# Antibody Fv variants against a Halobellus DUF7344 domain-containing protein

Target (residues unprefixed): MVYSRNGADSSAERREDSEQLADDQLYQALASRTRRRLLFFLLDEKESTVETVATVLAGWNADETGSMSTAADRDKILLELSHNHLPRLEEAGLLSYDRQGGDLRIERLDPLLAALVSKSVDSERMPES

Starting Fv (heavy chain H:, light chain L:, each numbered sequentially): VH: QVQLTESGPGLVAPSQSLSITCTVSGFSLTGYGVHWVRQPPGKGLEWLVVIRTSGKKYYNSALKSRLSISKDNSKSQVFLKMNSLQTDDTAMYYCARSLSFPYWGQGTTLTVSS VL: DIELTQSPATLSVTPGDSVSLSCRASQSVNGNLHWYQQKSHESPRLLIKYIIALDSGIPSRFSGSGSGTDFTLSINSVETEDFGMYFCQQDQSHPYTFGGGTKLEIK

Modelled complex:
């Protein structure tokens, strides 16, 4: 079969979603530093929880500023994840988010997307002193 | 500056137990997992175990019965223990930071010999 | 376990040659395929992550390609510092596994 892009073409509507995702939803999902870091973390972990991600991101922010991470910093990030970032990433088809348990699992990402996210986070971790 | 440093006993007799410590700096163990990988002399790399940020652990199934891993976030240390050592456990032991292993320690050599 | 098979085992070249190293996975790794260089008496060094992304500081003469189960590391115009071992590695599923390596040596 010559379905180069639609390997699982038992579901014709998936082609349209995939193309639209590459154009609009993908760019919107990647427009946030927080969402890029979240995706990068999950690429390795495969699954995690909202609480763990909030703690990791708070720690990464503290590392950048040379400051201490506080419970308030983590709680603020937790709210942003729950109300903004995770719904956006889920809608874009990039992860699964179980709101009741707080469980997160990365979806299969195109290798180009994974490479982009990885390089983006690497660039951010080259601090200017 | 990200750095990982392994320290261990060097020489151990067969049937004894090994303890190796990975001391990290330049990142927090609450933000990154740490993996252990070994390399027998002149041979390839073998992944052993990871301890993730949450403390969750995953083991190479072939070695699971002999391995344990733990960490102390406040001391920036990860501890690998291996029981029932045999001569074919002789290898260089590395720790490496998670997220595609961009940072490795120098490694510490373990020789298992009487 | 996902088995990674690298070929050739040894590749003898003259500086300036261009080469390709193969890595084949026993099942799909969903883009979670990375390449490392290891020189004598040194720790492994990450070269390429997620098939195509050069790690920071890696020369542009290195490139990666592939999909599904078949992956290639290419070095355009090999330099003397490039001689050593090259390993592919997957982190799609536990246990993480490495290929057996390809030795790149001077002809």
């Amino acid at each position: 079969m010559v379905y180069s892009r639609n390997g699982a073409d038992s579901s014709a509507e998936r082609r349209e979603d995939s193309e639209q995702l590459a154009d609009d939803q993908l760019y919107q999902a990647l427009a946030s530093r927080t969402r890029r870091r979240l995706l990068f973390f999950l690429l390795d972990e495969k699954e995690s929880t909202v609480e763990t991600v909030a703690t990791v991101l708070a720690g990464w922010n503290a590392d950048e500023t040379g400051s201490m991470s506080t419970a308030a910093d983590r709680d603020k990030i937790l709210l942003e994840l729950s109300h903004n970032h995770l719904p956006r990433l889920e809608e874009a088809g990039l992860l699964s988010y179980d709101r009741q348990g707080g469980d997160l699992r990365i979806e299969r990402l195109d290798p180009l997307l994974a490479a982009l996210v990885s390089k983006s986070v690497d660039s951010e971790r080259m601090p200017e002193s | 500056q990200v750095q990982l440093t392994e320290s261990g006993p060097g020489l151990v007799a067969p049937s004894q137990s090994l303890s190796i410590t990975c001391t990290v700096s330049g990142f927090s163990l609450t933000g990154y997992g740490v993996h252990w990988v070994r390399q027998p002399p002149g041979k390839g790399l073998e992944w052993l175990v990871v301890i993730r940020t949450s403390g969750k652990k995953y083991y190479n199934s072939a070695l699971k019965s002999r391995l344990s891993i733990s960490k102390d976030n406040s001391k920036s240390q990860v501890f690998l223990k291996m029981n029932s050592l045999q001569t074919d456990d002789t290898a260089m032991y590395y720790c490496a930071r998670s997220l595609s292993f961009p940072y490795w320690g120098q490694g510490t050599t373990l020789t298992v010999s009487s | 376990d996902i088995e990674l098979t690298q070929s050739p085992a040894t590749l003898s070249v003259t500086p300036g040659d261009s080469v390709s190293l193969s890595c084949r996975a026993s099942q799909s790794v969903n883009g979670n395929l990375h390449w490392y260089q290891q020189k004598s008496h040194e720790s492994p060094r990450l070269l390429i992550k997620y098939i195509i992304a050069l790690d920071s500081g890696i020369p542009s003469r290195f490139s990666g390609s592939g999909s599904g189960t078949d992956f290639t590391l290419s070095i355009n115009s090999v330099e003397t510092e490039d001689f050593g071992m090259y390993f592919c590695q997957q982190d799609q599923s536990h246990p993480y596994t490495f290929g057996g390596g390809t030795k790149l040596e001077i002809k």

All structures and shifts in binding here are computed, not measured.

## 1. H:R52W and L:Y50F

With H:R52W and L:Y50F, predicted binding deteriorates sharply versus the starting design. In CDR-H2, H:R52 forms salt bridges with D44 and E45, which tryptophan cannot replace. In CDR-L2, L:Y50 lies against L43, A114, A115 and S118, and phenylalanine removes its hydroxyl. The mutant cannot be placed reliably on the target, and neither change can be singled out.

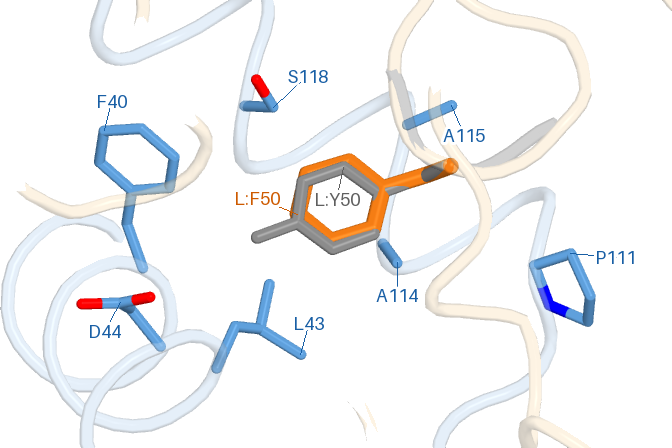
L:Y50F overlaid on the earlier pose near L43, A114, A115 and S118, with the old side chain gray, the new one orange and target residues blue. Each close-up shows one of several predicted models, with close polar atoms joined by dashes; the text counts only contacts that most of the models share.

## 2. L:G31S

What is modeled here is L:G31S, and it appears to enhance binding. The CDR-L1 glycine only grazes P111, whereas serine rests against it and hydrogen-bonds to the L109 backbone. L:N32 also gains a hydrogen bond to the L43 backbone, and L:Y50 reaches F40. A small polar side chain probably anchors this loop. The mutant becomes the working design.

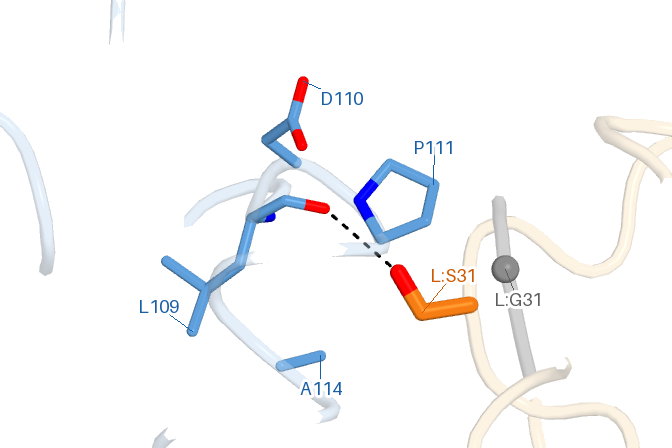
L:G31S beside L109, D110, P111 and A114.

## 3. L:N30Y and L:S31A

The L:N30Y, L:S31A variant is predicted to bind less tightly than the working design. L:Y30 keeps the asparagine's contact with R108 and adds a hydrogen bond, but loses Y3. L:A31 still meets P111 but has no hydroxyl for the L109 backbone, and L:Y50 leaves F40. The missing hydroxyl is a plausible cost, though it is not isolated.

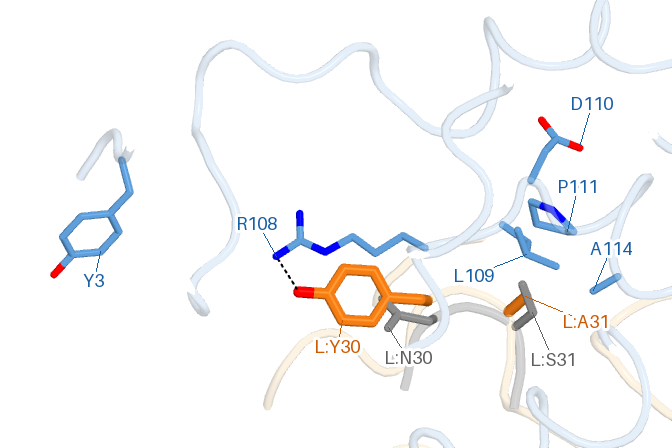
L:N30Y and L:S31A with Y3, R108, L109 and P111.

## 4. H:G31L and H:L99S

Together, H:G31L and H:L99S push predicted binding downward. In CDR-H1, H:L31 trades the glycine's backbone hydrogen bond to W60 for packing against V56, G59 and W60. In CDR-H3, H:S99 keeps D44 but loses the leucine's contacts with F40 and W60. The pose shifts, H:Y32 leaves W60, H:T53 leaves V56, and L:N32 loses its bond to L43.

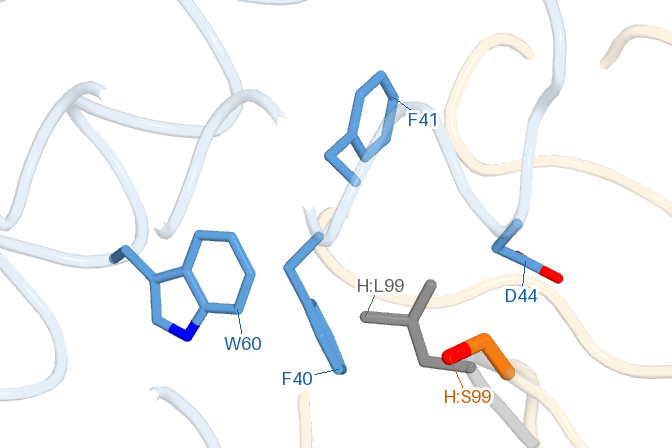
H:L99S near F40, F41, D44 and W60.

## 5. H:G31L

The modeled complex with H:G31L alone is much tighter than that of the working design. Leucine again covers V56, G59 and W60, a nonpolar helical patch that glycine cannot fill. The backbones of H:L99 and H:S100 gain hydrogen bonds to D44, while H:T53 loses V56 and L:Y50 loses F40. This comparison assigns the previous setback to H:L99S. H:G31L joins the working design.

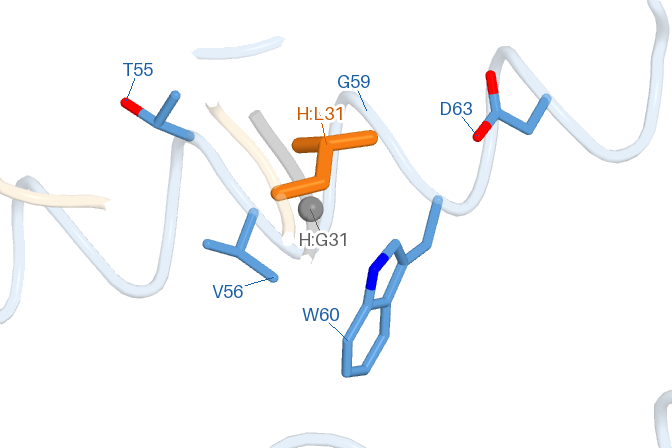
H:G31L against the helix carrying V56, G59 and W60.

## 6. H:S100T

With H:S100T, predicted binding holds steady. This CDR-H3 position hydrogen-bonds to D44 through its backbone both before and after, so the added methyl seems to matter little. The working design keeps serine.

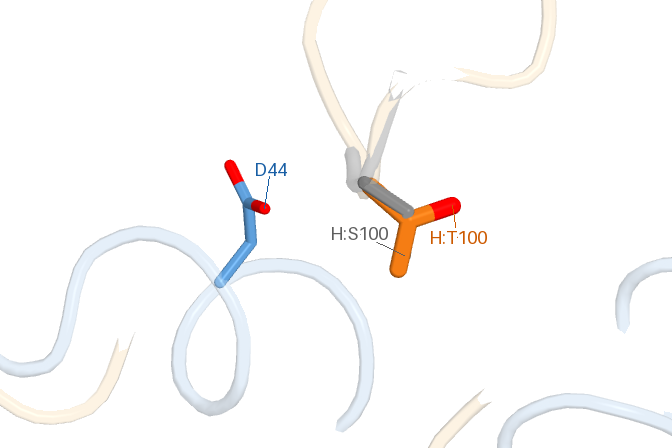
H:S100T next to D44.

## 7. H:T53V and H:L99V

The pair modeled here is H:T53V and H:L99V, and it appears to impair binding severely. In CDR-H2, the threonine's glancing contacts give way to valine packing against F41 and a backbone hydrogen bond to E45. H:V99 retains F40 and D44 but loses W60 and its backbone bond to D44.

The pose moves, with H:L31 leaving V56 and G59, and H:Y32 exchanging W60 for F40. Valine may be too short at H:99, as serine seems to be, but H:T53V could contribute.

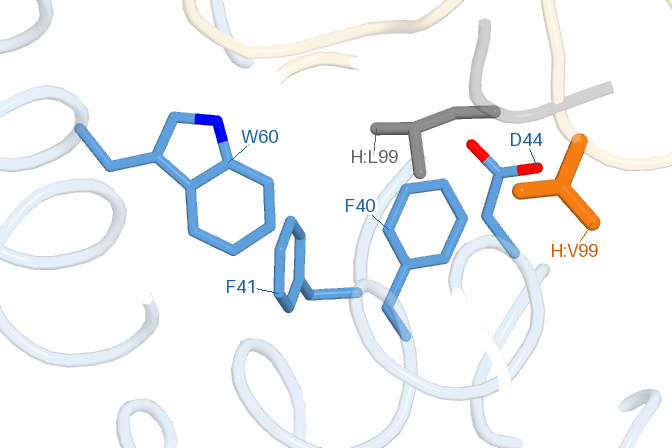
H:L99V near F40, F41, D44 and W60.

## 8. H:R52V and H:S100R

The H:R52V, H:S100R variant is expected to bind far less tightly than the working design. H:V52 still touches E45 but gives up the salt bridge to D44. H:R100 makes its own salt bridge there and hydrogen-bonds to the F40 backbone, replacing the serine's backbone bond to D44. Relocating the positive charge apparently does not compensate, although either change could be responsible.

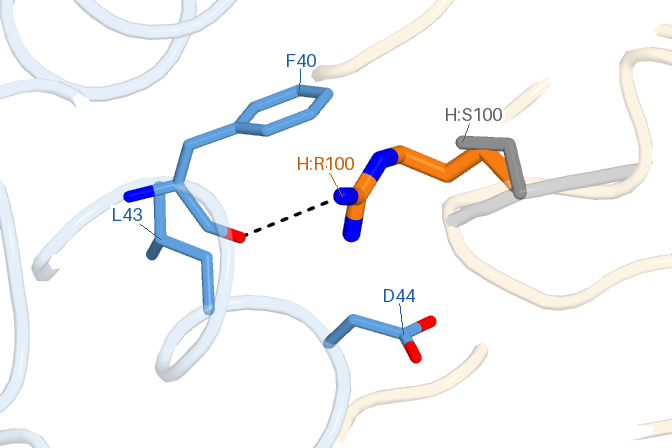
H:S100R with F40, L43 and D44.

## 9. L:D91K

L:D91K leaves predicted binding essentially where it is. In CDR-L3, lysine turns a like-charge approach to D44 into a salt bridge and keeps the backbone hydrogen bond to K46. H:R52 gains a salt bridge to E45, while L:N32 loses its bond to L43. Better charge pairing brings no clear benefit, so aspartate stays.

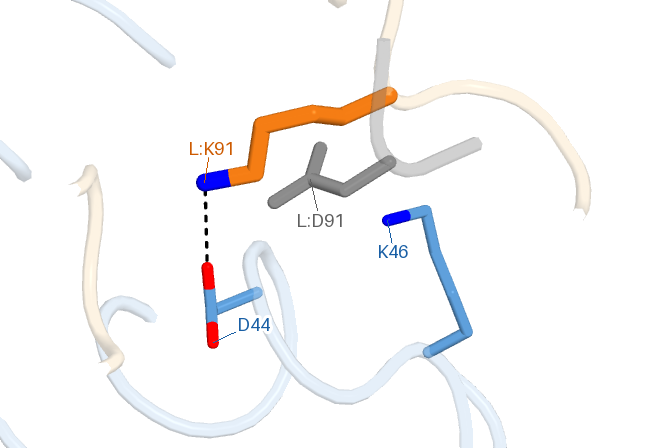
L:D91K beside D44 and K46.

## 10. L:L54D

The modeled complex with L:L54D is weaker than that of the working design. This CDR-L2 position keeps its backbone hydrogen bond to K119 and adds a salt bridge to it, while H:S100 loses its bond to D44. The contacts do not readily explain the decline; the new ion pair may not repay the cost of stripping water from aspartate.

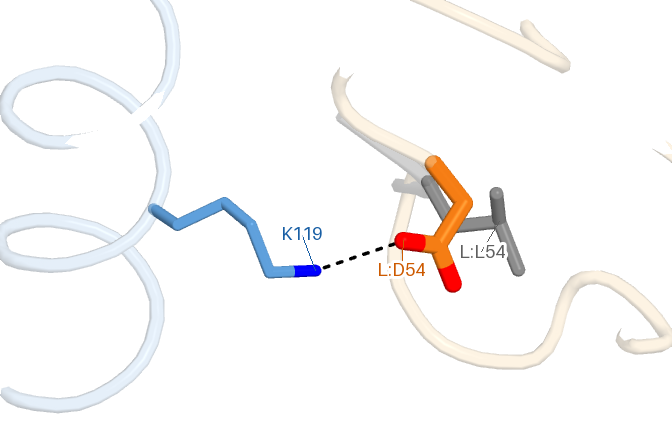
L:L54D next to K119.

## 11. H:Y32W

With H:Y32W, predicted binding falls steeply. The CDR-H1 tyrosine rests against W60, and tryptophan extends that contact to F40 and R125. However, H:L99 loses W60 and H:S100 loses its bond to D44. The larger ring probably crowds the neighboring CDR-H3.

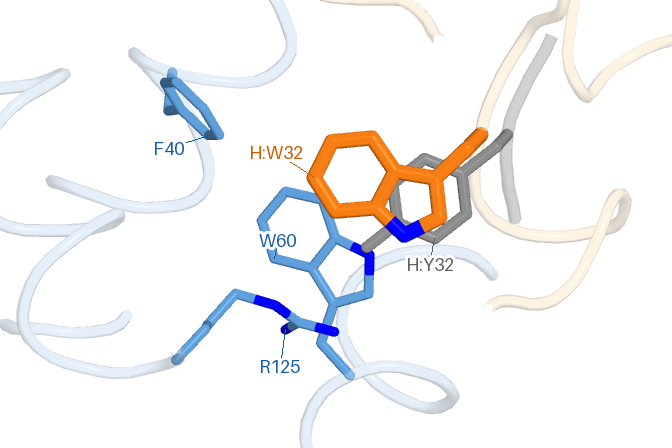
H:Y32W among F40, W60 and R125.

## 12. H:L99W

Modeling H:L99W suggests that it greatly impairs binding. Tryptophan retains the leucine's contacts with F40, D44 and W60, and adds F41 and a further hydrogen bond to D44. H:S100 loses its bond to D44. Since smaller residues also fare poorly, this site probably selects for leucine's size and shape, regardless of extra contacts.

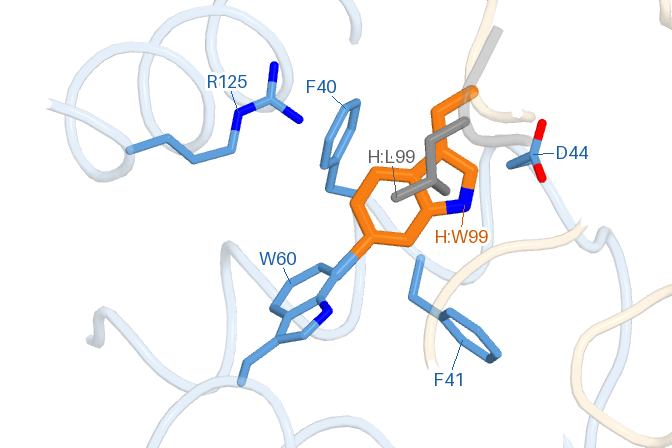
H:L99W among F40, F41, D44, W60 and R125.

## 13. L:Y50S

The L:Y50S variant is predicted to bind less tightly than the working design. Tyrosine spans L43, A114 and S118, whereas serine only touches A115 and hydrogen-bonds to S118. The bonds from L:N32 to L43 and from H:S100 to D44 also disappear. A small polar group probably cannot replace a ring that bridges these helices.

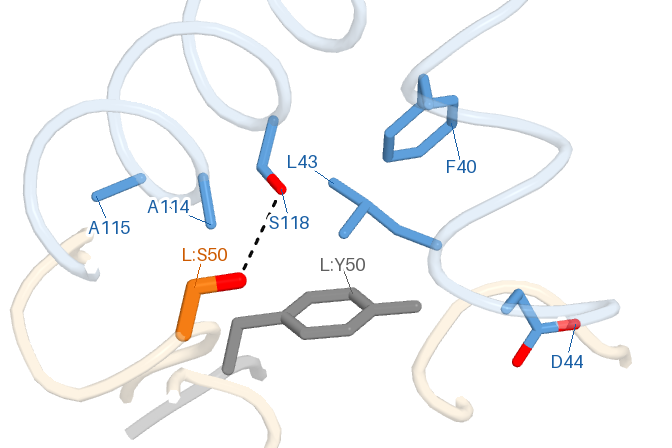
L:Y50S near L43, A114, A115 and S118.

## 14. H:S54D and L:Q92E

Together, H:S54D and L:Q92E push predicted binding upward. Before and after, H:54 in CDR-H2 only skims T52, and L:92 in CDR-L3 only skims K46. Nearby, H:R52 exchanges its D44 salt bridge for hydrogen bonds to the E45 and E47 backbones, and H:S100 loses its bond to D44. The added negative charges may act indirectly, but the contacts offer no clear cause. Both changes enter the working design, with neither credited alone.

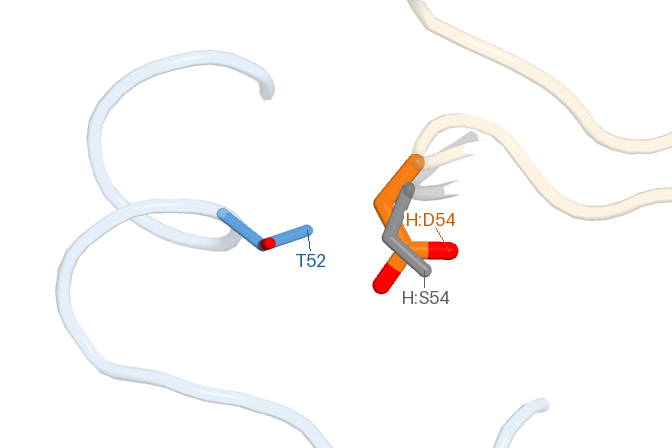
H:S54D near T52.

## 15. H:Y58N

The modeled complex with H:Y58N is about as tight as that of the working design. The CDR-H2 tyrosine brushes E47, and asparagine makes no lasting contact. H:R52 loses its bonds to the E45 and E47 backbones, suggesting that they are dispensable. Tyrosine stays.

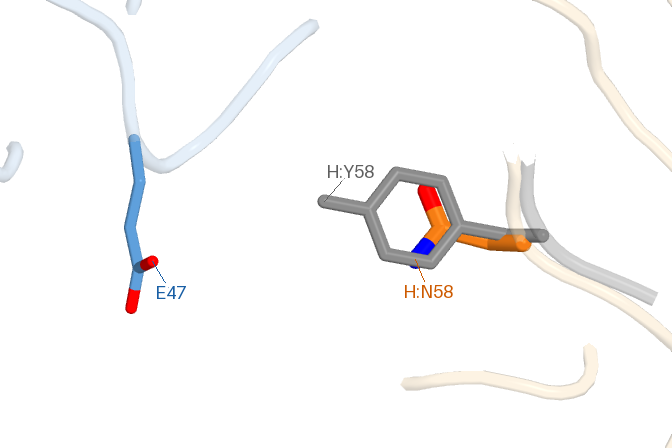
H:Y58N near E47.

## 16. L:D55Q

With L:D55Q, predicted binding is about unchanged. Glutamine removes a like-charge approach between CDR-L2 and D122 but scarcely engages that residue. The repulsion seems to cost little, perhaps because the framework residue L:K49 already pairs with D122. The change is not kept.

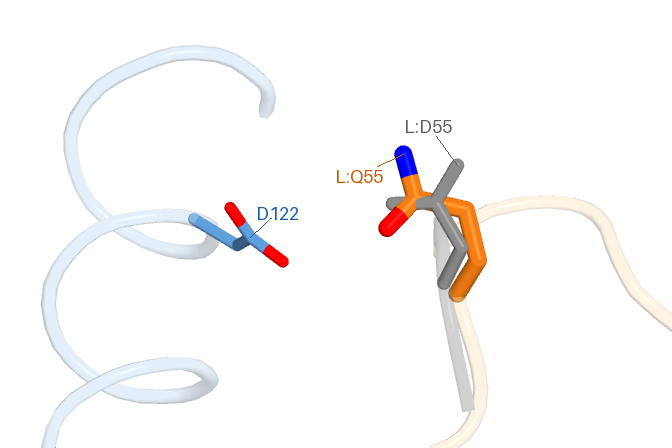
L:D55Q next to D122.

## What the predictions favor

The best design is mutant 14, carrying H:G31L, H:S54D, L:G31S and L:Q92E. Its modeled interface is confident, and its predicted binding is far better than that of the starting design.

Final sequence: VH: QVQLTESGPGLVAPSQSLSITCTVSGFSLTLYGVHWVRQPPGKGLEWLVVIRTDGKKYYNSALKSRLSISKDNSKSQVFLKMNSLQTDDTAMYYCARSLSFPYWGQGTTLTVSS VL: DIELTQSPATLSVTPGDSVSLSCRASQSVNSNLHWYQQKSHESPRLLIKYIIALDSGIPSRFSGSGSGTDFTLSINSVETEDFGMYFCQQDESHPYTFGGGTKLEIK

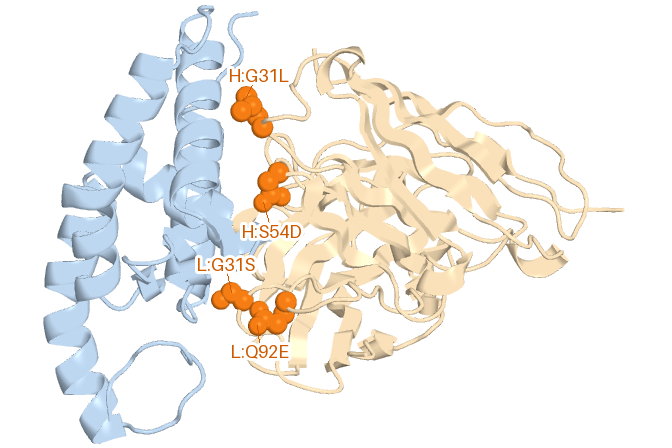
The final complex, with the target pale blue, the binder pale orange and side chains that differ from the start as orange spheres.

The predictions favor well-fitted nonpolar packing around W60: leucine at H:31 over V56, G59 and W60, tyrosine at H:32, and leucine at H:99 across F40, D44 and W60. On the light chain, they favor serine at L:31 for the L109 backbone and tyrosine at L:50 across L43, A114 and S118. L:I51, L:I52 and L:A53 cover the helix from P111 to K119, though they remain untested.

Arginine at H:52 looks worth keeping near E45, although both of its replacements come with a second change. The acidic residues at H:54 and L:92 are supported only as a pair.

The predictions argue against tryptophan at H:32 or H:99, shorter residues at H:99, serine at L:50 and aspartate at L:54. Adding a salt bridge or removing a like-charge approach does not by itself improve predicted binding in these mutants.